# Binder variants against a SWIM-type domain-containing protein

The target is a SWIM-type domain-containing protein from Lyophyllaceae.

Target sequence: MPSAELLRIADAVIDSVENEELTDELIHKLHSVFPETIVTGALDLIDRENVIKYIIPHSYPQYQVLGSTDIYTVLLDMTISTTPFFCSCPAFAYAVLSSGSHMMCKHVLAARLANKLSLFIARPMTPEDLQAMMVRQFKLHEPAESQAQASE

Starting binder sequence: SLKKIVVERLEEYGYDELAEKFDGIESDPELKKKFGDKAPALIVYSLVIMEQDPEKAIKALAEIFQ

Structure prediction before any mutation:
């Protein structure tokens, strides 16, 4: 289980990113704090240009992270939640929210690093797109039974 | 609780029926079956979007809950 100190250190490592480059020192620091699969997965997502930042006027930017089977919505810097970030992926729901075994999923890490490194694809988004995005994320799960499988 | 904040906002905007459905998302057997372990994510997402664009959040919630 991640400690409060480990979480603070992880945030400090991510927040220390500057110069818009992935240095060996940064990668080493990430591996010292996060599980290897989370770091490798996040860097793969960034390298493949699978992090899209949607810029919404007068709102939090929304990120879409293109996974192998699905597109996941990531929110960062939420001021009204005890968790300042969110991802719609199953790993976030299970490993971060439910069990607490992970500090964040690879999609959140990818979005945070991509934002610090300016390694995202920027696109405008309208308020109408916001409504559609929310509905797509939750209405298509009408039979929740098919989504609540053996990982439980 | 974050759920109650969303419920209060829906009631403030006059959407009492939707607020009741949302309030029951973790306890109502039908809603638990529909959303399962996705309910916490929906609550957080609804709160964030309600803060930024209440009209769009309400329309999306109405469609999600039908």
């Amino acid at each position: 289980m991640p400690s409060a100190e480990l979480l603070r250190i992880a945030d400090a490592v991510i927040d220390s990113v500057e110069n818009e480059e992935l240095t060996d020192e940064l990668i080493h620091k990430l591996h010292s704090v996060f599980p290897e699969t989370i770091v490798t997965g996040a860097l793969d997502l960034i390298d493949r240009e699978n992090v899209i930042k949607y810029i919404i006027p007068h709102s939090y930017p929304q990120y879409q992270v293109l996974g192998s089977t699905d597109i996941y919505t990531v929110l960062l810097d939420m001021t009204i939640s005890t968790t300042p970030f969110f991802c719609s992926c199953p790993a976030f729901a299970y490993a971060v929210l439910s069990s607490g075994s992970h500090m964040m999923c690879k999609h959140v890490l990818a979005a945070r690093l991509a934002n610090k490194l300016s390694l995202f694809i920027a696109r405008p988004m309208t308020p109408e797109d916001l409504q559609a995005m929310m509905v797509r994320q939750f209405k298509l799960h009408e039979p929740a039974e098919s989504q609540a499988q053996a990982s439980e | 609780s974050l759920k109650k904040i969303v419920v209060e906002r829906l009631e403030e905007y006059g959407y009492d029926e939707l607020a009741e459905k949302f309030d029951g998302i973790e306890s109502d057997p039908e809603l638990k079956k529909k959303f399962g372990d996705k309910a916490p994510a929906l609550i957080v997402y609804s709160l964030v979007i309600m803060e930024q664009d209440p009209e769009k959040a309400i329309k999306a919630l109405a469609e999600i809950f039908q």

All structures and outcomes here come from computed predictions of the interface, not from measurements.

## Trial 1: K to Y at position 38, A to V at position 57

The starting binder is the first baseline. Its K38, in helix 4, grazes target F138 and H141, while A57, in helix 5, grazes target M134. The double mutant underperforms in silico and is not kept.

No reliable bound structure emerges, so contacts cannot explain the loss. Either bulkier side chain might disturb how the helices sit, but their effects are not separated.

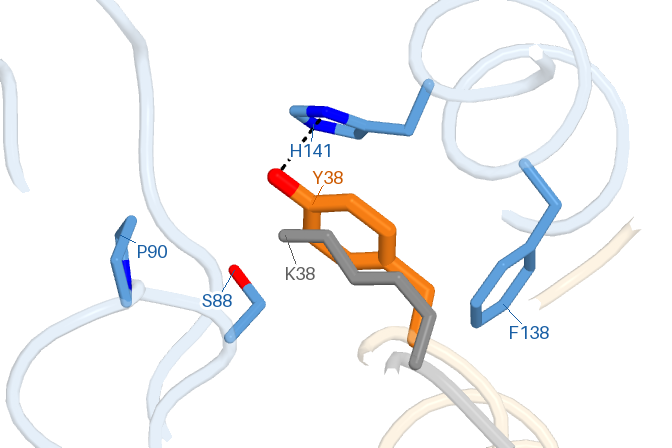
K to Y at position 38, with the old side chain in gray, the new one in orange, and target S88, P90, F138 and H141 in blue. These views use one predicted model apiece and draw its polar contacts as dashes; the text goes by what most predictions agree on, which may be fewer bonds.

## Trial 2: I to F at position 49

Binder I49, in helix 4, rests against L130 and M134 on a target helix. Predicted binding is improved with phenylalanine, and F49 enters the baseline.

The ring keeps both contacts and also reaches target Q131. A larger hydrophobic side chain probably covers this helical face more fully than the compact, branched isoleucine.

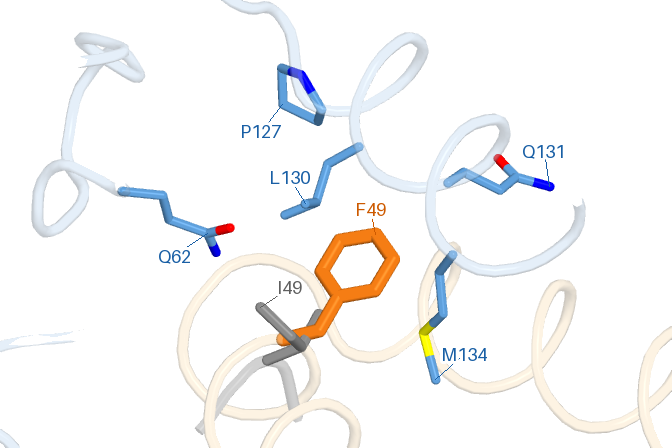
I to F at position 49, shown with target P127, L130, Q131 and M134.

## Trial 3: Y to Q at position 45

In the baseline, Y45 of helix 4 lies against target T73, L130, M134 and F138. Glutamine is predicted to strengthen binding greatly and is carried forward.

Q45 retains the contacts with T73, M134 and F138 and forms a hydrogen bond to target Q137. The gain comes even though binder F49 and A60 lose contact with target M134, and binder E51 with target I80. A slim, flexible amide seems to suit this partly polar site, since it can lie along nonpolar neighbors while its tip pairs with another amide.

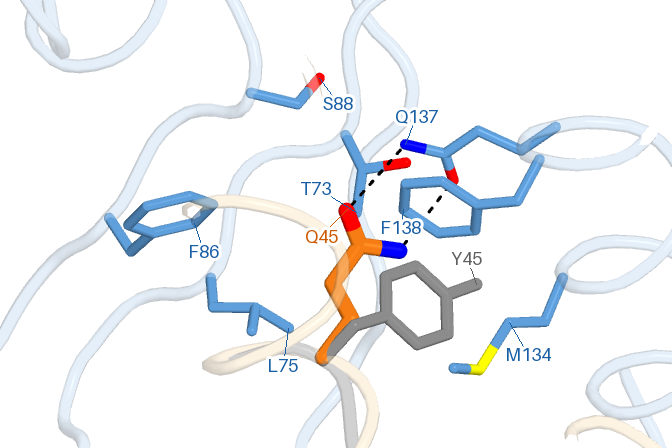
Y to Q at position 45, among target T73, M134, Q137 and F138.

## Trial 4: V to M at position 48

Binder V48, in helix 4, sits on a hydrophobic patch formed by target Y60, L75 and I80. Predicted binding is essentially unchanged by methionine, so valine stays.

M48 holds the same partners and adds target M78. The cost of ordering a longer, more flexible side chain may offset the extra packing.

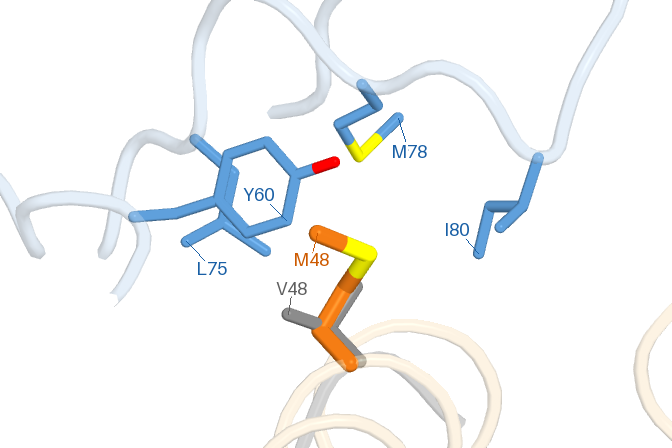
V to M at position 48, beside target Y60, L75, M78 and I80.

## Trial 5: Q to H at position 45

Binder Q45 contacts target T73, M134 and F138 and is hydrogen-bonded to Q137. The histidine variant comes out far behind in the prediction, and the baseline keeps glutamine.

H45 preserves the packing but not the hydrogen bond. New contacts from binder F49 to target M134 and from binder E63 to target K139 do not compensate. Polarity alone thus appears insufficient: the rigid imidazole probably cannot place a donor or acceptor where glutamine does.

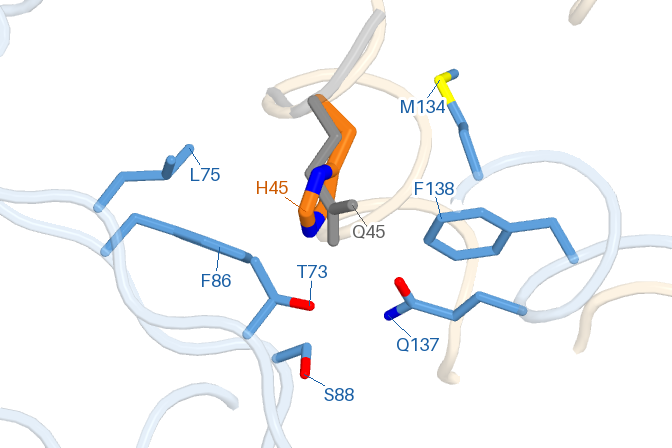
Q to H at position 45, with target T73, M134, Q137 and F138.

## Trial 6: L to F at position 61, I to V at position 64

Both positions are in binder helix 5, where L61 only brushes target M134 and I64 lies against target M134, V135 and F138. Together the mutations are predicted to destabilize the complex severely, and neither is kept.

The variant cannot be placed on the target with confidence, so its contacts are unknown. A ring at position 61 might crowd the binder's own helices, and valine offers less hydrophobic surface at 64, but this trial isolates neither effect.

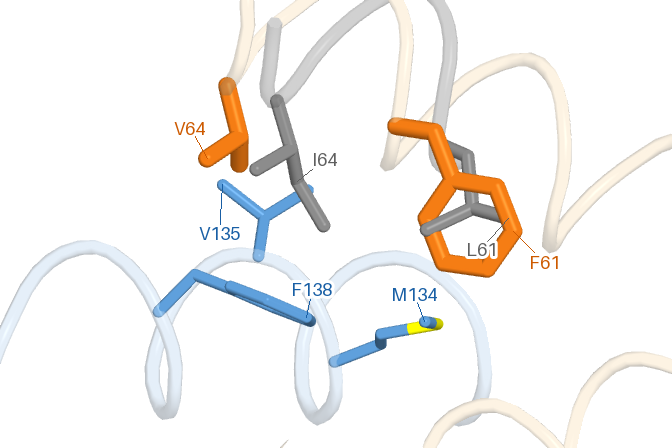
L to F at position 61 and I to V at position 64, near target M134, V135 and F138.

## Trial 7: Q to Y at position 45, F to L at position 49

Binder Q45 bonds to target Q137 amid T73, M134 and F138, while binder F49 meets target L130 and Q131. Predicted binding is sharply reduced for the pair, leaving the baseline as it is.

Y45 hydrogen-bonds to target T73 instead and contacts M133, M134 and F138. L49 touches target P127, L130, Q131 and M134, and binder Q52 exchanges its contact with target S59 for a bond to the P57 backbone. Given trials 3 and 5, losing the link to Q137 is the likeliest cause, although leucine may contribute.

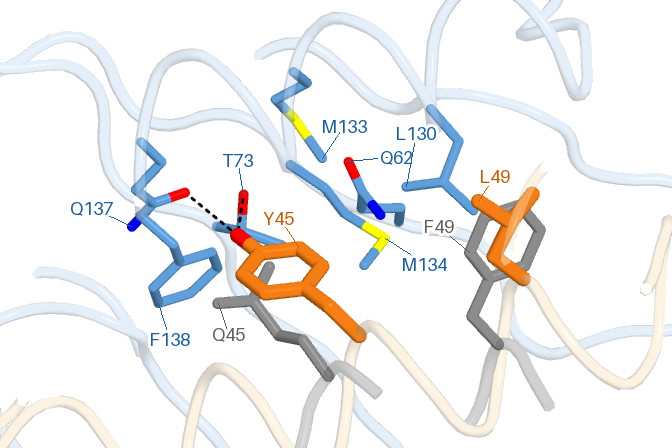
Q to Y at position 45 and F to L at position 49, with target T73, L130, M133, M134, Q137 and F138.

## Trial 8: L to A at position 47, D to Y at position 53

Binder L47, in helix 4, leans on target I80, and D53, in the following loop, makes only glancing contact with target P127. This variant outperforms the baseline in silico, and both mutations are carried forward.

A47 scarcely reaches I80, whereas Y53 packs against target P57 and P127 and hydrogen-bonds to the P57 backbone. Elsewhere, binder L2 meets target I80 and S81, and binder D37 bonds to target Y94. Binder K56 and I64 lose target Q131 and M134, respectively. Aromatic rings pack well on prolines, which makes Y53 a plausible contributor, but neither mutation is tested alone.

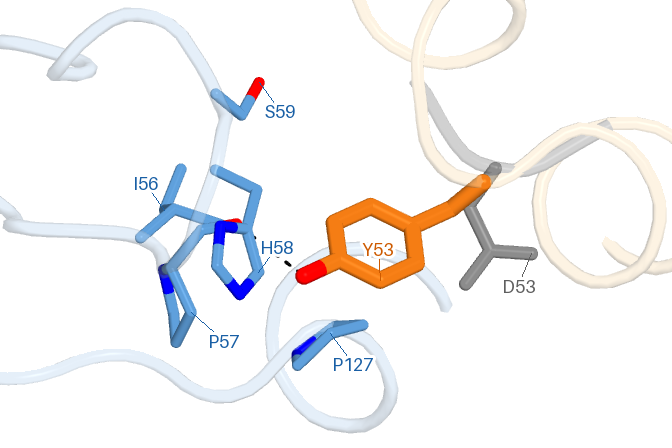
D to Y at position 53, next to target P57, H58, S59 and P127.

## Trial 9: K to R at position 56

Binder K56, in helix 5, contacts target P127 and E128, forming a salt bridge with the latter. Arginine comes out about level in the prediction and is not adopted.

R56 keeps the packing but replaces the salt bridge with a hydrogen bond to target Q131. Binder D37 and K38 also lose target Y94 and L140, respectively. The polar interactions gained and lost may roughly balance.

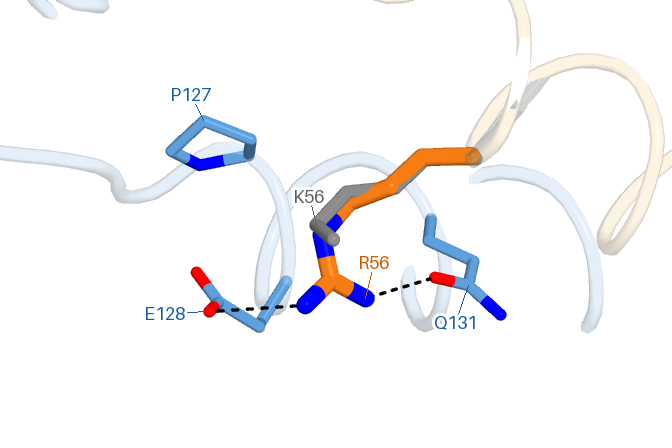
K to R at position 56, with target P127, E128 and Q131.

## Trial 10: V to A at position 48, F to M at position 49

Binder V48 now contacts target Y60, L75 and M78, and its neighbor F49 covers target L130, Q131 and M134. The mutations leave predicted binding about the same, and the baseline stands.

A48 retains only Y60, while M49 retains L130 and Q131. Binder Y53 gains target S59, and binder K56 regains target Q131, which may make up for the thinner packing. Methionine, being long and hydrophobic, seems a workable substitute for phenylalanine in this pairing.

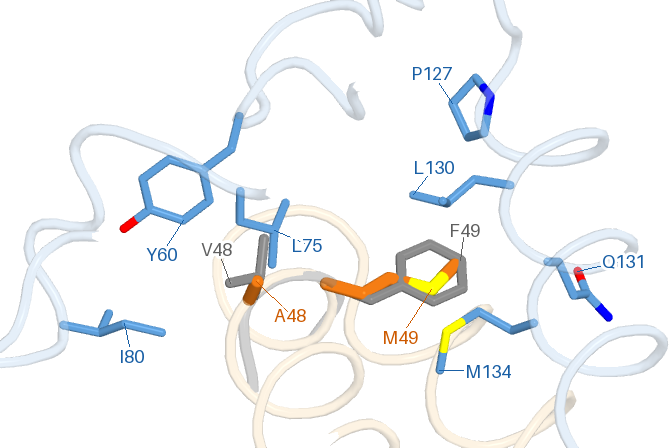
V to A at position 48 and F to M at position 49, facing target Y60, L75, L130, Q131 and M134.

## Trial 11: L to P at position 2, K to R at position 38

Binder L2, in helix 1, touches target I80 and S81, while binder K38 lies along target F138 and L140. The pair is predicted neither to stabilize nor to destabilize the complex appreciably, and is set aside.

P2 keeps leucine's partners, and R38 stays on F138 while bonding to the target Q137 backbone. Binder I5 gains target I80, but binder V48 loses target L75 and M78, and binder E51 its bond to target Y60. Proline is probably tolerated because it disrupts little at the start of a helix.

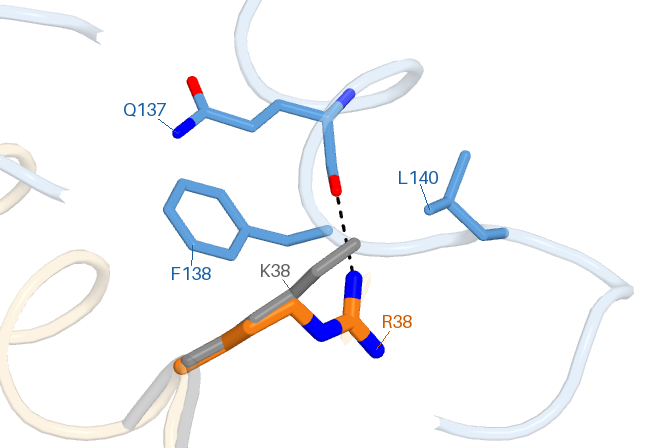
K to R at position 38, beside target Q137, F138 and L140.

## Trial 12: K to H at position 34

Binder K34, in helix 3, has only marginal contact with target L140. Histidine performs much like the baseline in silico, so lysine remains.

H34 settles against L140, while binder E63 loses target K139. Exchanging contacts along this target loop apparently matters little.

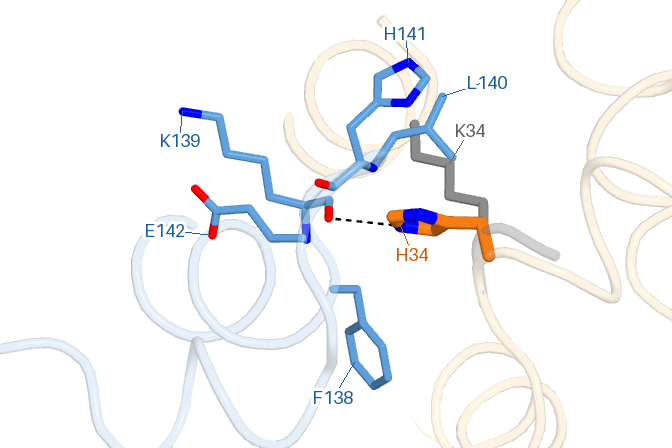
K to H at position 34, along the target segment from F138 to E142.

## Trial 13: K to R at position 33, E to L at position 51

Binder K33, in helix 3, has no persistent target partner, and E51, in helix 4, hydrogen-bonds to target Y60. There is no clear change in predicted binding, and neither mutation is retained.

R33 is likewise unengaged, while L51 gives up the bond and rests on target I80. Binder D37 and K38 lose target Y94 and L140, respectively. Hydrophobic packing at position 51 may be worth about as much as the polar contact it replaces.

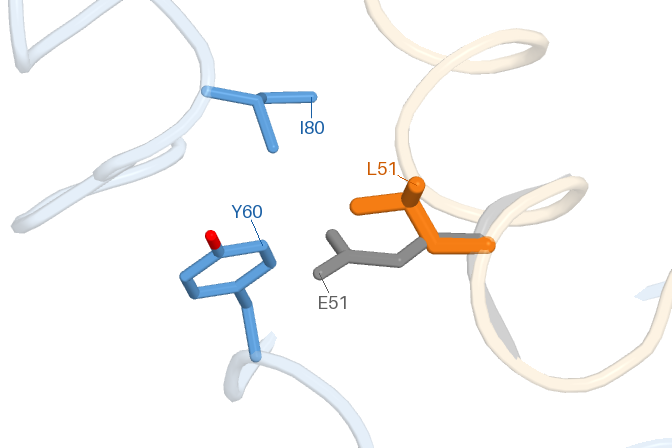
E to L at position 51, with target Y60 and I80.

## Trial 14: K to Y at position 33, I to V at position 64

Binder K33 makes no lasting contact with the target, whereas binder I64 meets target V135 and F138. The prediction puts this variant roughly even with the baseline, which is retained.

Y33 finds no steady partner, V64 keeps only F138, and binder K38 loses target L140. Tolerance of valine here points toward F61 as the problem in trial 6, though the baseline and the accompanying mutation both differ.

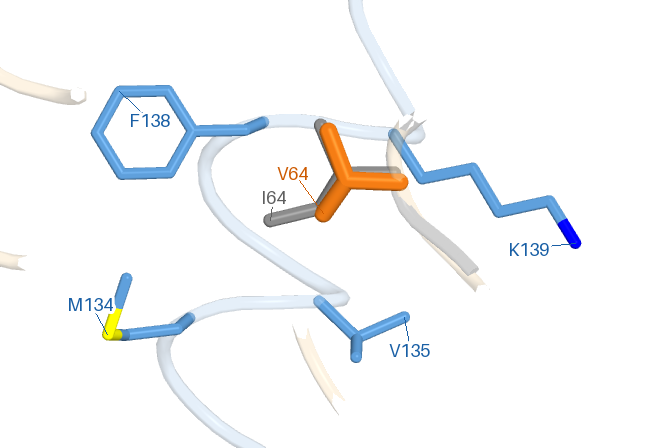
I to V at position 64, near target M134, V135, F138 and K139.

## Trial 15: K to R at position 38

Binder K38, which contacts target F138 and L140, is now mutated alone. Predicted binding is effectively unchanged, and lysine is kept.

R38 again bonds to the target Q137 backbone, and it packs against F138 and H141. A hydrogen bond at this probably exposed position may gain little over bonding to water.

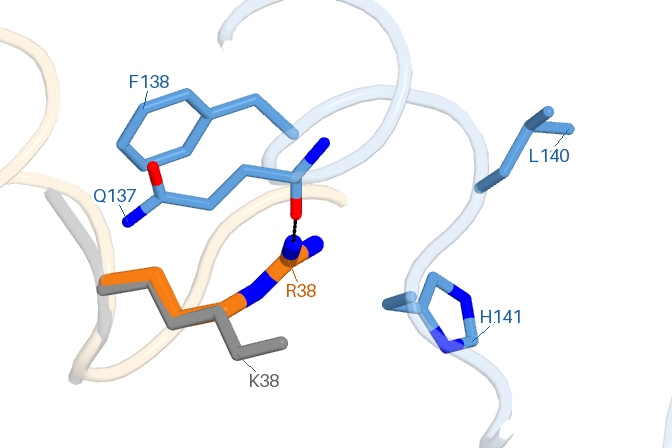
K to R at position 38, shown with target Q137, F138, L140 and H141.

## Trial 16: D to V at position 37

Binder D37, in the loop before helix 4, hydrogen-bonds to target Y94. Valine comes out neither ahead nor behind in the prediction and is not carried forward.

V37 merely skims Y94, and binder K38 loses target L140. The bond to Y94 appears dispensable, consistent with its disappearance in trials 9 and 13.

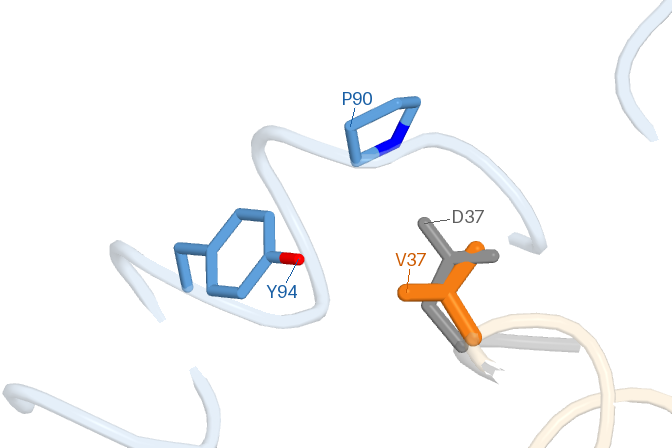
D to V at position 37, beside target P90 and Y94.

## Trial 17: P to V at position 40

Binder P40, early in helix 4, lightly touches target F86. In silico, the valine variant is on a par with the baseline, so proline stays.

V40 only brushes target F86 and L97. Binder K56 gains target Q131, while binder D37 and K38 lose target Y94 and L140. Both side chains probably sit too far out to bury much target surface.

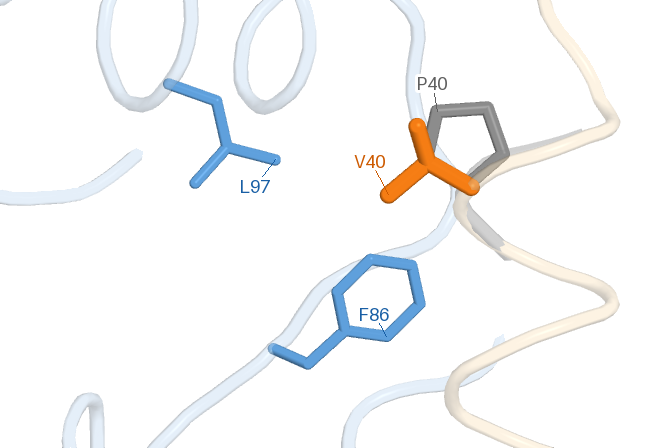
P to V at position 40, with target F86 and L97.

## Trial 18: F to H at position 35

Binder F35, in helix 3, is just within reach of target F138. Histidine makes no appreciable difference to predicted binding, and the baseline is unchanged.

H35 has the same faint contact, suggesting that neither ring contributes much to the interface.

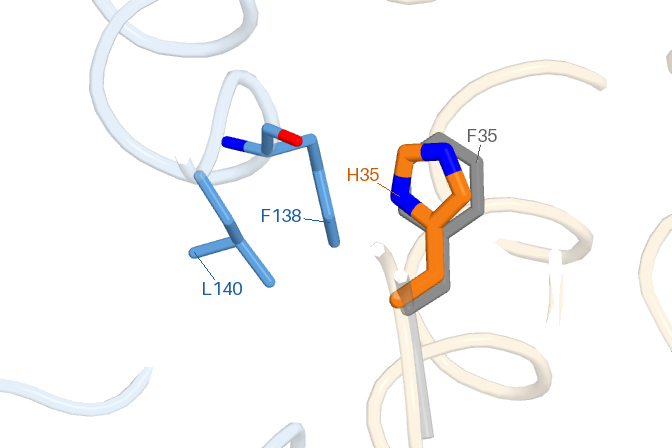
F to H at position 35, near target F138 and L140.

## The design with Q45, A47, F49 and Y53

The best design overall is the baseline set in trial 8. It combines Y to Q at position 45, L to A at position 47, I to F at position 49 and D to Y at position 53. It comes out far ahead of the starting binder in the prediction, and its interface is modelled with confidence.

Final binder sequence: SLKKIVVERLEEYGYDELAEKFDGIESDPELKKKFGDKAPALIVQSAVFMEQYPEKAIKALAEIFQ

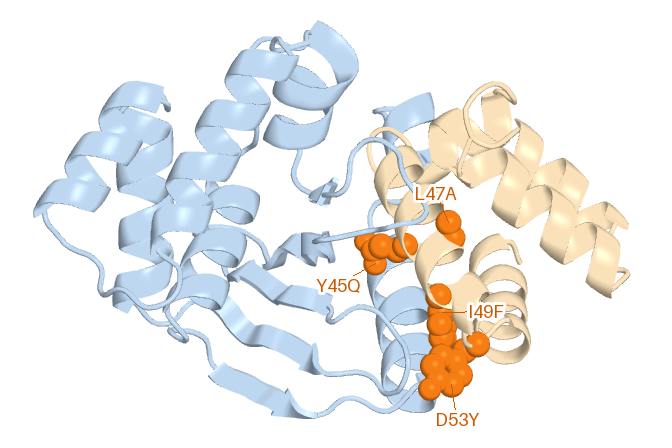
The whole final complex, with the target in pale blue, the binder in pale orange and the side chains that differ from the start as orange spheres.

## What the predictions favor

Binder helix 4 carries most of the modelled interface. The clearest preference is for glutamine at position 45, which packs among target T73, M134 and F138 while hydrogen-bonding to Q137. Position 49 favors a large hydrophobic side chain against target L130, Q131 and M134. Tyrosine at 53, against target P57 and P127, is favored together with alanine at 47, although their shares are unresolved.

Around these positions, the nonpolar binder residues A41, L42, V44 and V48 cover target Y60, L75, M78, F86 and F138. Of these, only position 48 is varied, and it accepts methionine or, alongside M49, alanine. Helix 5 supplies a basic residue at 56 near target E128 and an aliphatic one at 64 on target F138. The substitutions tried at binder positions 2, 33, 34, 35, 37, 40 and 51, and arginine at 38, bring no predicted gain, even when they add contacts.

The predictions argue most strongly against histidine or tyrosine at position 45. They also disfavor binder Y38 with V57, and F61 with V64, both pairs that enlarge a helix 5 residue lying just short of target M134.